Editing a minibinder against a WD40 repeat protein

The binder covers a largely strand-built surface near the C-terminal end of the target, a WD40 repeat domain-containing protein from Aphanizomenonaceae. Its first strand pairs with a target strand, while its helix lies across neighbouring strands and loops. All structures and binding effects described here come from computation, not experiment.

Target sequence: EQFTLEGHSSRVYAVAVTADNQRVISGSSDNTVKVWNLQTGEEQFTLEGHSSLVTAVAVTADNQRVISGSDDKTVKVWNLQTGEEQFTLEGHSSRVYAVAVTADNQRVISGSLDNTVKVWNLQTGEEIATFTGDSDFLSCAVALPNQFTDTLTIVAGDAGGMVHFLKLENGGE

Starting binder: MARLFVDVRVGSLKEIYVEYDKEKNLYALIFEDKKGNKTVVYFELKSEAERIKNHVKRFIERRKQ

Predicted starting complex, target first:
Amino acid sequence: EQFTLEGHSSRVYAVAVTADNQRVISGSSDNTVKVWNLQTGEEQFTLEGHSSLVTAVAVTADNQRVISGSDDKTVKVWNLQTGEEQFTLEGHSSRVYAVAVTADNQRVISGSLDNTVKVWNLQTGEEIATFTGDSDFLSCAVALPNQFTDTLTIVAGDAGGMVHFLKLENGGE
Amino acid sequence: MARLFVDVRVGSLKEIYVEYDKEKNLYALIFEDKKGNKTVVYFELKSEAERIKNHVKRFIERRKQ
């Protein structure tokens, strides 16, 4: 059975489904993130706090947190159970267009129109790493680590038509 | 530190596909350009290679006007 999710007052830019298939996350030009029960279509939370368009959303594999990226230059981390904001991740100097979360629930990846991809510690909210490119980052994803090298592969596409494969190594030392 | 290890210019691509590399025992995500040159990124799981392939394809589709 299928149904339409309505409740945003403006265009929806991003959607994600939780790993347990119980909820849908949506982000909108009305500056909100909404959480919906997938089975009933009922809105469970409206997550308010961004001061501009929400252009990207992701959900952690453990179904505990929502990640959102916004034209307000921030990434926000929200508790999926309570709807409460846990962190605001500040550091980008322009719009955040893409977010991703690692399968181990430890890291957030963000891509921005400030020509950077940033990696953040999900537990502390601290910025771990920054990659600076030549143009706006419009997409990102993260793969499971290569078992042989124990490194994390980040994929990011930019406005110049390049796809970058980045490696994040432990400690950099 | 996050560092670049592979770049792919999407406008030059002919094909993107996944195949199993028997010697490495890994799944190769292959970017073949119009001249036949191949750039390869390896994954332990086929599902991961396919997921990343699809992400790149969606990026390419969004760039088209």

The binder has 65 residues, and every residue numbered above 100 belongs to the target. Each step edits the parent, meaning the best design so far, and is compared with it.

1. Q: Is predicted binding preserved with R3P, F5L and D7V? A: No, it is greatly reduced. All three sit on the binder's first strand. Arg3 makes a backbone hydrogen bond to target Lys167, which proline, lacking an amide hydrogen, does not retain. Leu5 keeps its backbone bond to Phe165 but loses Phe5's packing against Thr153 and Leu166. Val7 trades a hydrogen bond to His164 for packing. Disrupted strand pairing is a plausible cause, though no edit is isolated.

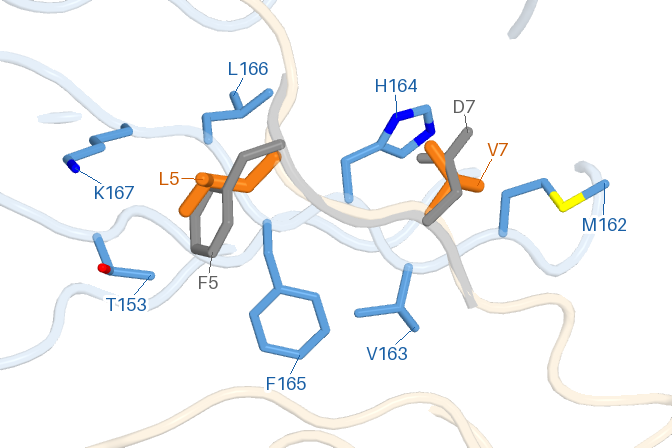
F5L and D7V near target Met162 to Lys167, with old side chains gray, new ones orange and target residues blue. Each close-up shows one of several predicted models, with close polar atoms joined by dashes; some don't hold up in repeat predictions, and the text doesn't count them.

2. Q: How does predicted binding shift, if at all, with R9K, V10L and E48K? A: It shifts sharply downward. In the parent, Arg9 and Val10, where the first strand ends, hydrogen-bond to the target backbone at Gly160 and Gly161. Helix residue Glu48 bonds to the backbone of Leu144. The variant cannot be placed reliably on the target, so contacts cannot show which edit is responsible.

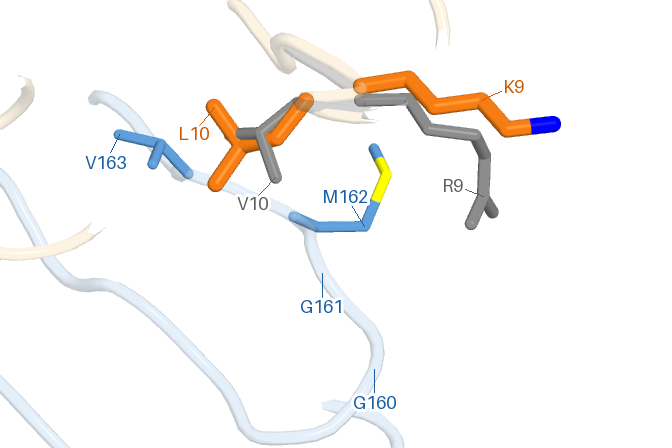
V10L and R9K beside target Gly160, Gly161, Met162 and Val163.

3. Q: Do A2M and R63M weaken or strengthen the modelled association? A: They strengthen it. Ala2, in the binder's opening loop, only grazes the target. Met2 reaches across Val117, Val119, Ala129, Thr130, Phe131 and Leu166, a mostly hydrophobic patch suited to a long, flexible, nonpolar side chain. On the helix, Met63 replaces arginine's hydrogen bond to the Ala159 backbone with packing. Covering the patch is the likelier source of the gain, but the edits come together. Both carry forward into the new parent.

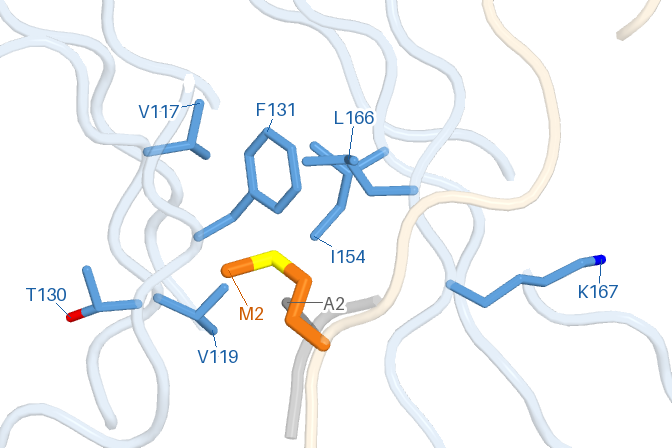
A2M among target Val117, Val119, Thr130, Phe131 and Leu166.

4. Q: With V8A and F59Y, is binding tightened or loosened? A: Greatly loosened, by the look of the prediction. Helix residue Tyr59 adds hydrogen bonds to the target backbone at Asp158, Gly161 and Met162, in the area where Phe59 simply packs. However, the binder shifts: strand residue 8 pairs with Phe165 instead of Val163, and Met2 leaves Val119, Ala129 and Thr130 for Ile128 and Leu168. The new bonds apparently cannot compensate for the altered fit.

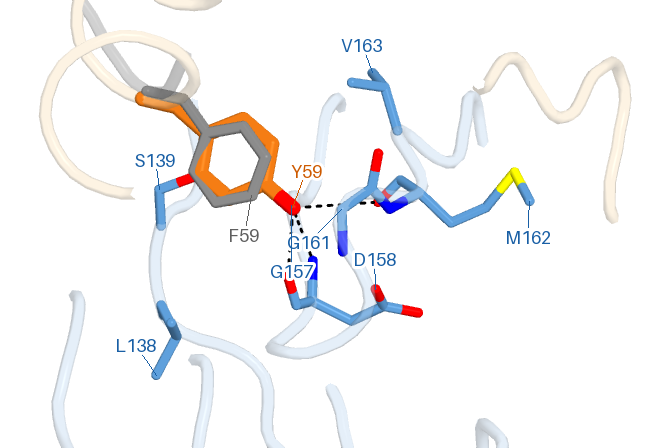
F59Y near target Gly157, Asp158, Gly161, Met162 and Val163.

5. Q: How would binding shift if the binder took on V10T, F31G and E44K? A: It is predicted to weaken. Thr10 keeps the backbone bond to target Gly161 and adds another hydrogen bond there. Gly31 removes the third strand's aromatic ring from Phe165, and loop residue Lys44 loses glutamate's contacts with Asn146 and its bond to Gln147. Binder Glu48 also releases the Leu144 backbone. Glycine may cost both packing and strand stability.

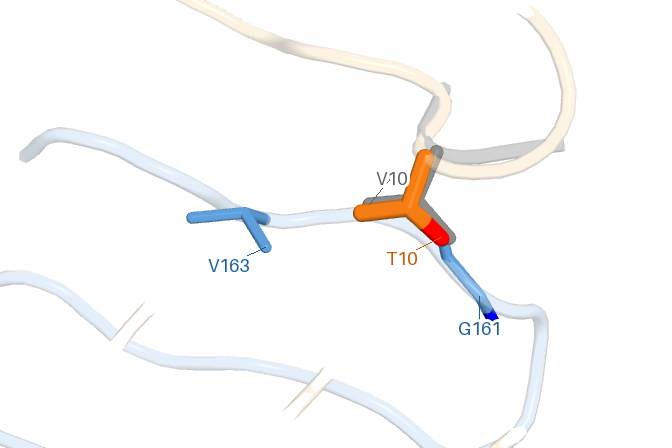
V10T beside target Gly161 and Val163.

6. Q: Does predicted binding hold up with L4F and E44D? A: No, it is reduced. Leu4 rests against target Phe131, His164 and Leu166, whereas the larger Phe4 makes only glancing contact, and its neighbour Phe5 loses Thr153 and Leu166. Asp44 hydrogen-bonds to Asn146 but gives up Gln147. A bulky ring at position 4 may crowd the paired strands.

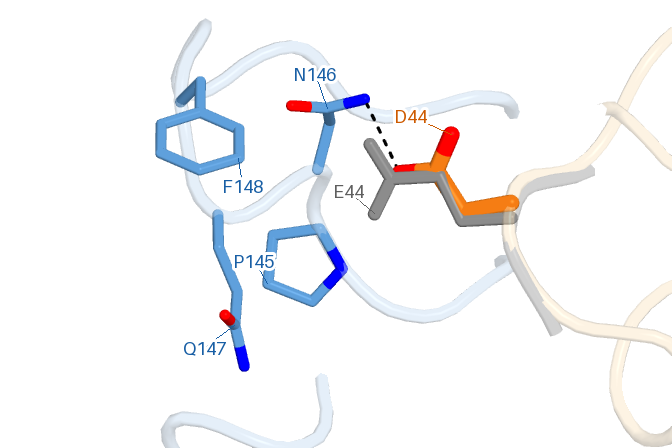
E44D beside target Pro145, Asn146, Gln147 and Phe148.

7. Q: What shift, if any, is expected from R3Y and V41Y? A: Essentially none. Tyr3 keeps the backbone bond to target Lys167 and replaces a salt bridge to Glu169 with a hydrogen bond and packing. On the fourth strand, Tyr41 retains valine's contact with Phe165 and also reaches Thr153 and Lys167. Meanwhile, binder Phe5 loses packing against Thr153, Phe165 and Leu166, so gains and losses may cancel. The parent stays.

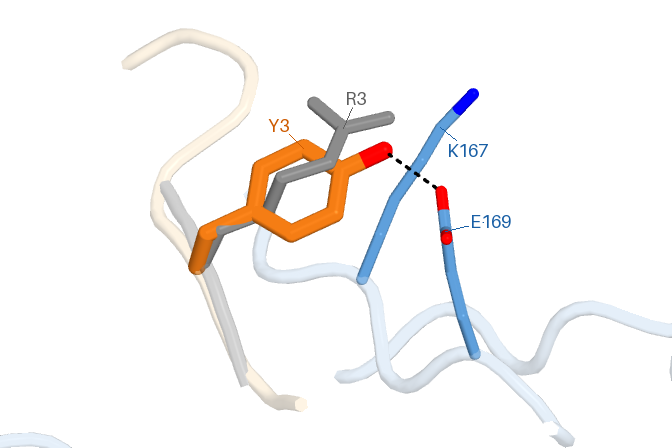
R3Y beside target Lys167 and Glu169.

8. Q: Do E44V, R51S and H55S weaken or strengthen predicted binding? A: They weaken it. On the helix, Arg51 hydrogen-bonds to the target's Val142 backbone, while His55 bonds to Ser139 and lies against Cys140 and Ala141. The serines, probably too short to span the gap, lose nearly all of this. Val44 keeps only a light touch on Asn146.

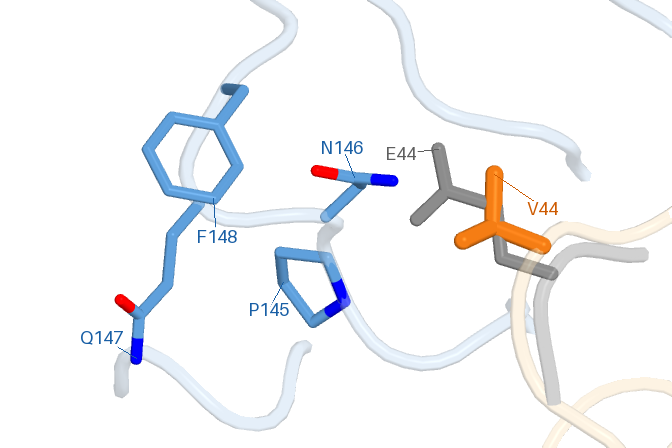
E44V near the target stretch from Pro145 to Phe148.

9. Q: Do D7R, R51Q and F59L tighten or loosen binding? A: They loosen it greatly in the model. Arg7 gains a salt bridge to target Asp134, and Gln51 preserves the bond to Val142. But Leu59 merely brushes the surface around Gly157 and Val163 that Phe59 covers, and the binder's Glu48 bond to Leu144 and Met63 contact with Ala159 disappear. Glycine leaves a flat surface, which a broad ring plausibly fits better than a branched side chain.

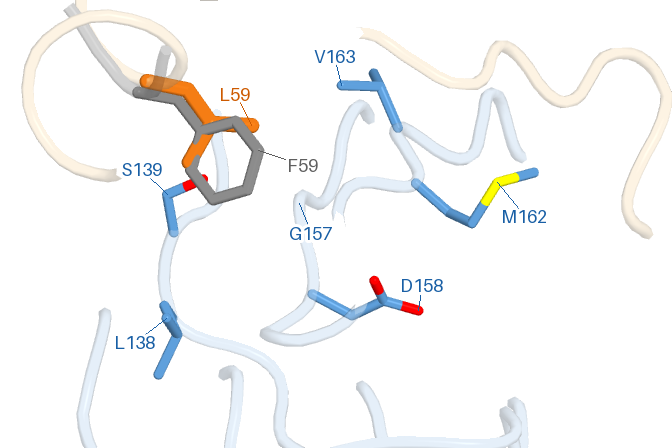
F59L near target Leu138, Ser139, Gly157, Asp158 and Val163.

10. Q: How would binding shift with F5Y and E44P? A: The prediction is that it would hardly move. Tyr5 keeps the backbone bond to target Phe165 and still lies against Lys167, though its other packing fades. Pro44 has no lasting target contact. Glutamate's hold on the Asn146 loop therefore seems dispensable, but neither edit is kept.

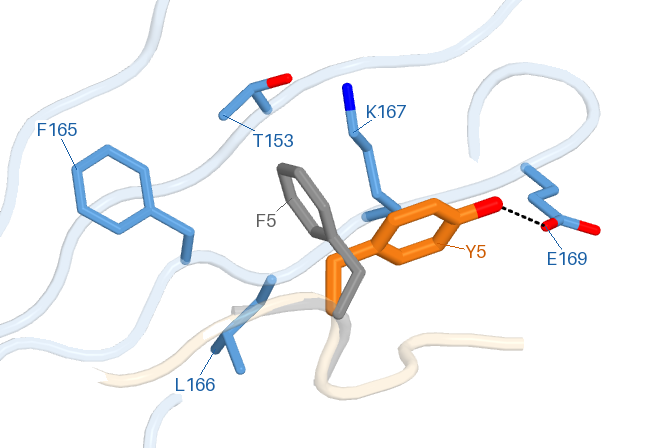
F5Y near target Thr153, Phe165, Leu166 and Lys167.

11. Q: Is modelled binding preserved with M2L, F43E and F59Y? A: No, it falls. Leu2 covers much of methionine's patch, exchanging target Val117 for Leu168. Glu43 puts a charge on the fourth strand where phenylalanine meets nonpolar Ala143, and that contact nearly vanishes. Tyr59 again bonds to the Asp158 and Met162 backbone. Both Tyr59 variants fare poorly despite these bonds, although each carries other edits.

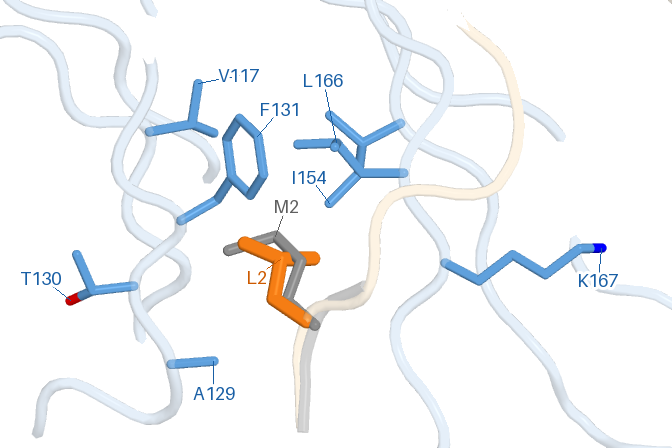
M2L among target Val117, Ala129, Thr130, Phe131 and Leu166.

12. Q: Which way, if either, do R3D, E44V and L45W shift predicted binding? A: It stays about level. Asp3 loses the salt bridge to target Glu169 but keeps the backbone bond to Lys167, suggesting that the backbone matters more here than charge. In the binder's loop, Val44 only skims Asn146 and Phe148, and Trp45 contacts Leu144 as lightly as leucine does. The parent stays. This tolerance of Val44 points toward the helix edits as the trouble in step 8.

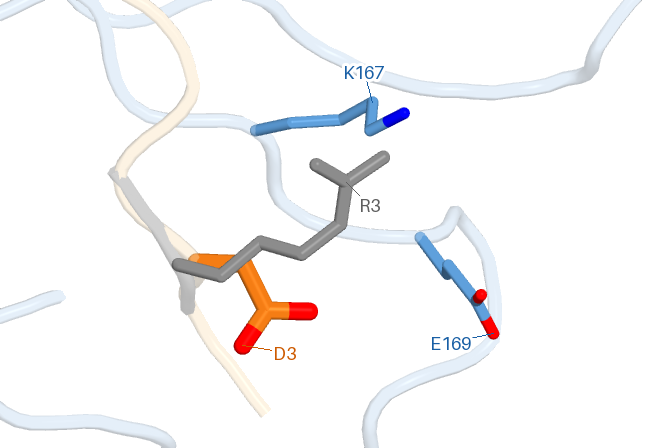
R3D beside target Lys167 and Glu169.

13. Q: Do L4T, V6A and D7V weaken or strengthen the computed association? A: They strengthen it. Thr4 touches target Phe131 and Leu166 more lightly than leucine does, Ala6 keeps its backbone bond and packing with Phe165, and Val7 lies against Met162 as aspartate does. Elsewhere, contacts with Val163, Asn146 and Ala143 drop away, so the contacts do not explain the gain. Threonine and valine favor strand conformations, which might help. All three edits enter the new parent, and Val7's presence makes it a less likely culprit in step 1.

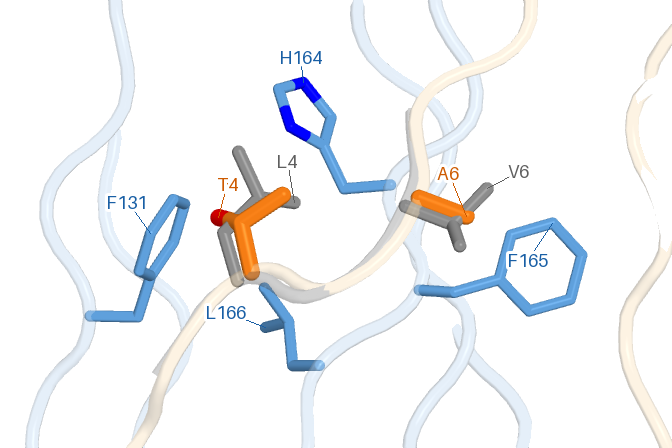
L4T and V6A near target Phe131, His164, Phe165 and Leu166.

14. Q: With R3H and R9K, is binding tightened or loosened? A: Seemingly neither, in the prediction. His3 keeps the backbone bond to target Lys167 and adds packing against it. Lys9 lies against Met162 much as arginine does, casting suspicion on V10L or E48K in step 2. The parent is unchanged.

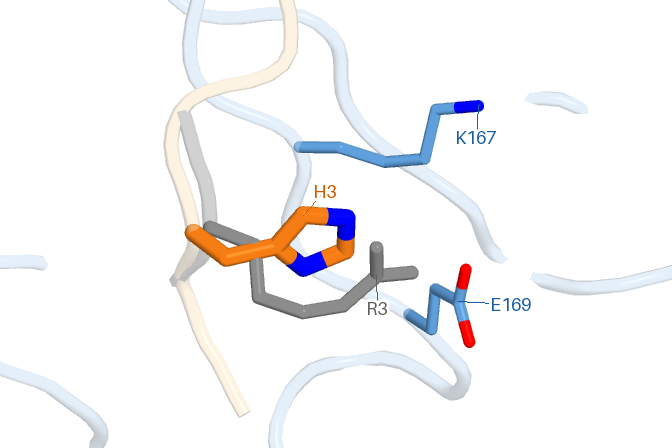
R3H beside target Lys167 and Glu169.

15. Q: How would binding respond to M2E, E44R and M63Q? A: It is expected to weaken greatly. Glu2 loses methionine's close fit on the patch around target Val119, Phe131 and Leu166, where burying a charge would be costly. Arg44 rests against Asn146 instead of hydrogen-bonding to it, and Gln63 only brushes Ala159 and its neighbours. Position 2 is the leading suspect, though both edits from step 3 are replaced at once.

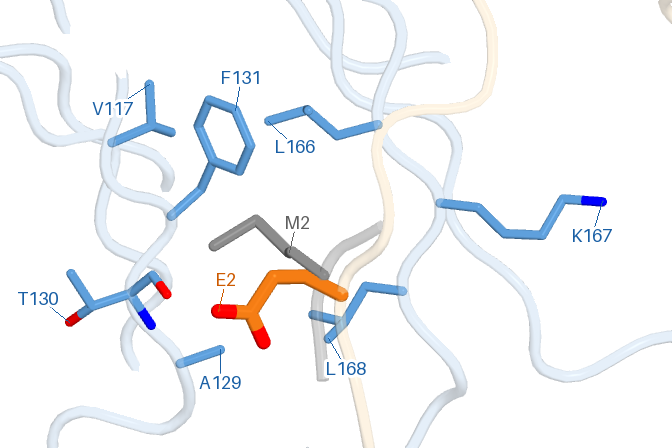
M2E among target Ala129, Thr130, Phe131, Leu166 and Leu168.

16. Q: Is predicted binding preserved with F5A, V41Y and F59K? A: No, it drops steeply. Ala5 keeps the backbone bond but loses packing against target Thr153, Phe165 and Leu166, while Tyr41 simply retains valine's Phe165 contact. Lys59 leaves Gly157 and Val163, and the helix also loses its Glu48 contacts with Leu144 and Met63 contact with Ala159. Since Tyr41 is tolerated in step 7, the two missing rings are the likelier cause.

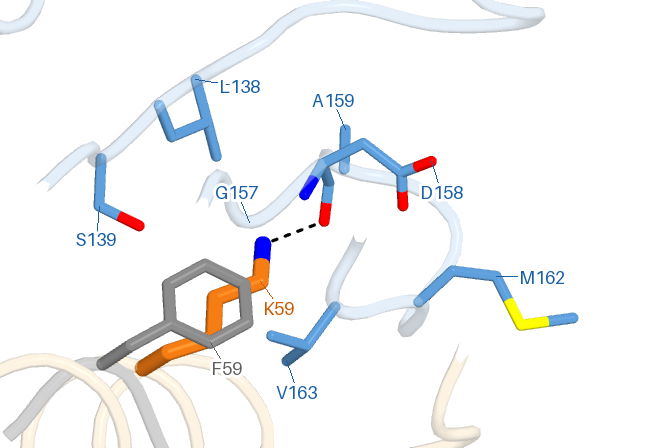
F59K near target Gly157, Asp158, Ala159 and Val163.

The best design comes from step 13 and carries A2M, L4T, V6A, D7V and R63M. It is predicted to bind far better than the start, with a confidently modelled interface.

Final binder: MMRTFAVVRVGSLKEIYVEYDKEKNLYALIFEDKKGNKTVVYFELKSEAERIKNHVKRFIERMKQ

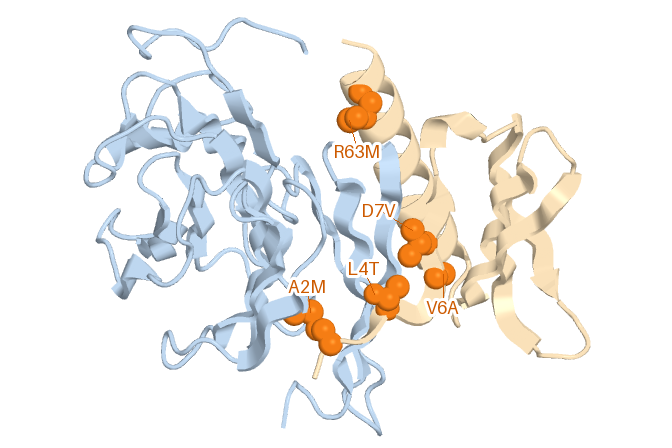
The whole final complex, with the target pale blue, the binder pale orange and side chains that differ from the start as orange spheres.

What does this target want? The predictions favor a binder strand that pairs through its backbone with target Gly161, Val163, Phe165 and Lys167, using binder positions 10, 8, 5 and 6, and 3. Position 3 accepts varied side chains, but the proline variant fares poorly. The favored strand has threonine at 4, an aromatic ring at 5, alanine at 6 and valines at 7, 8 and 10. Ahead of it, methionine at 2 covers the hydrophobic patch around target Phe131.

The predictions also favor keeping binder Phe31 and Val41 against Phe165, and Phe43 against Ala143. On the helix, they favor Glu48 and Arg51 reaching the target backbone, His55 against Cys140 and Ala141, nonpolar Ile52, Val56 and Met63, and Phe59 over Gly157 and Val163. Every variant that replaces Phe59 fares worse, whereas positions 44 and 45 have some freedom.

Because the edits come in groups, these preferences are inferences. With that caution, the predictions favor avoiding charge at 2, 43 and 59, bulk at 4, glycine at 31, very short side chains at 5, 51 and 55, and extra polar bonds gained at the expense of nonpolar packing.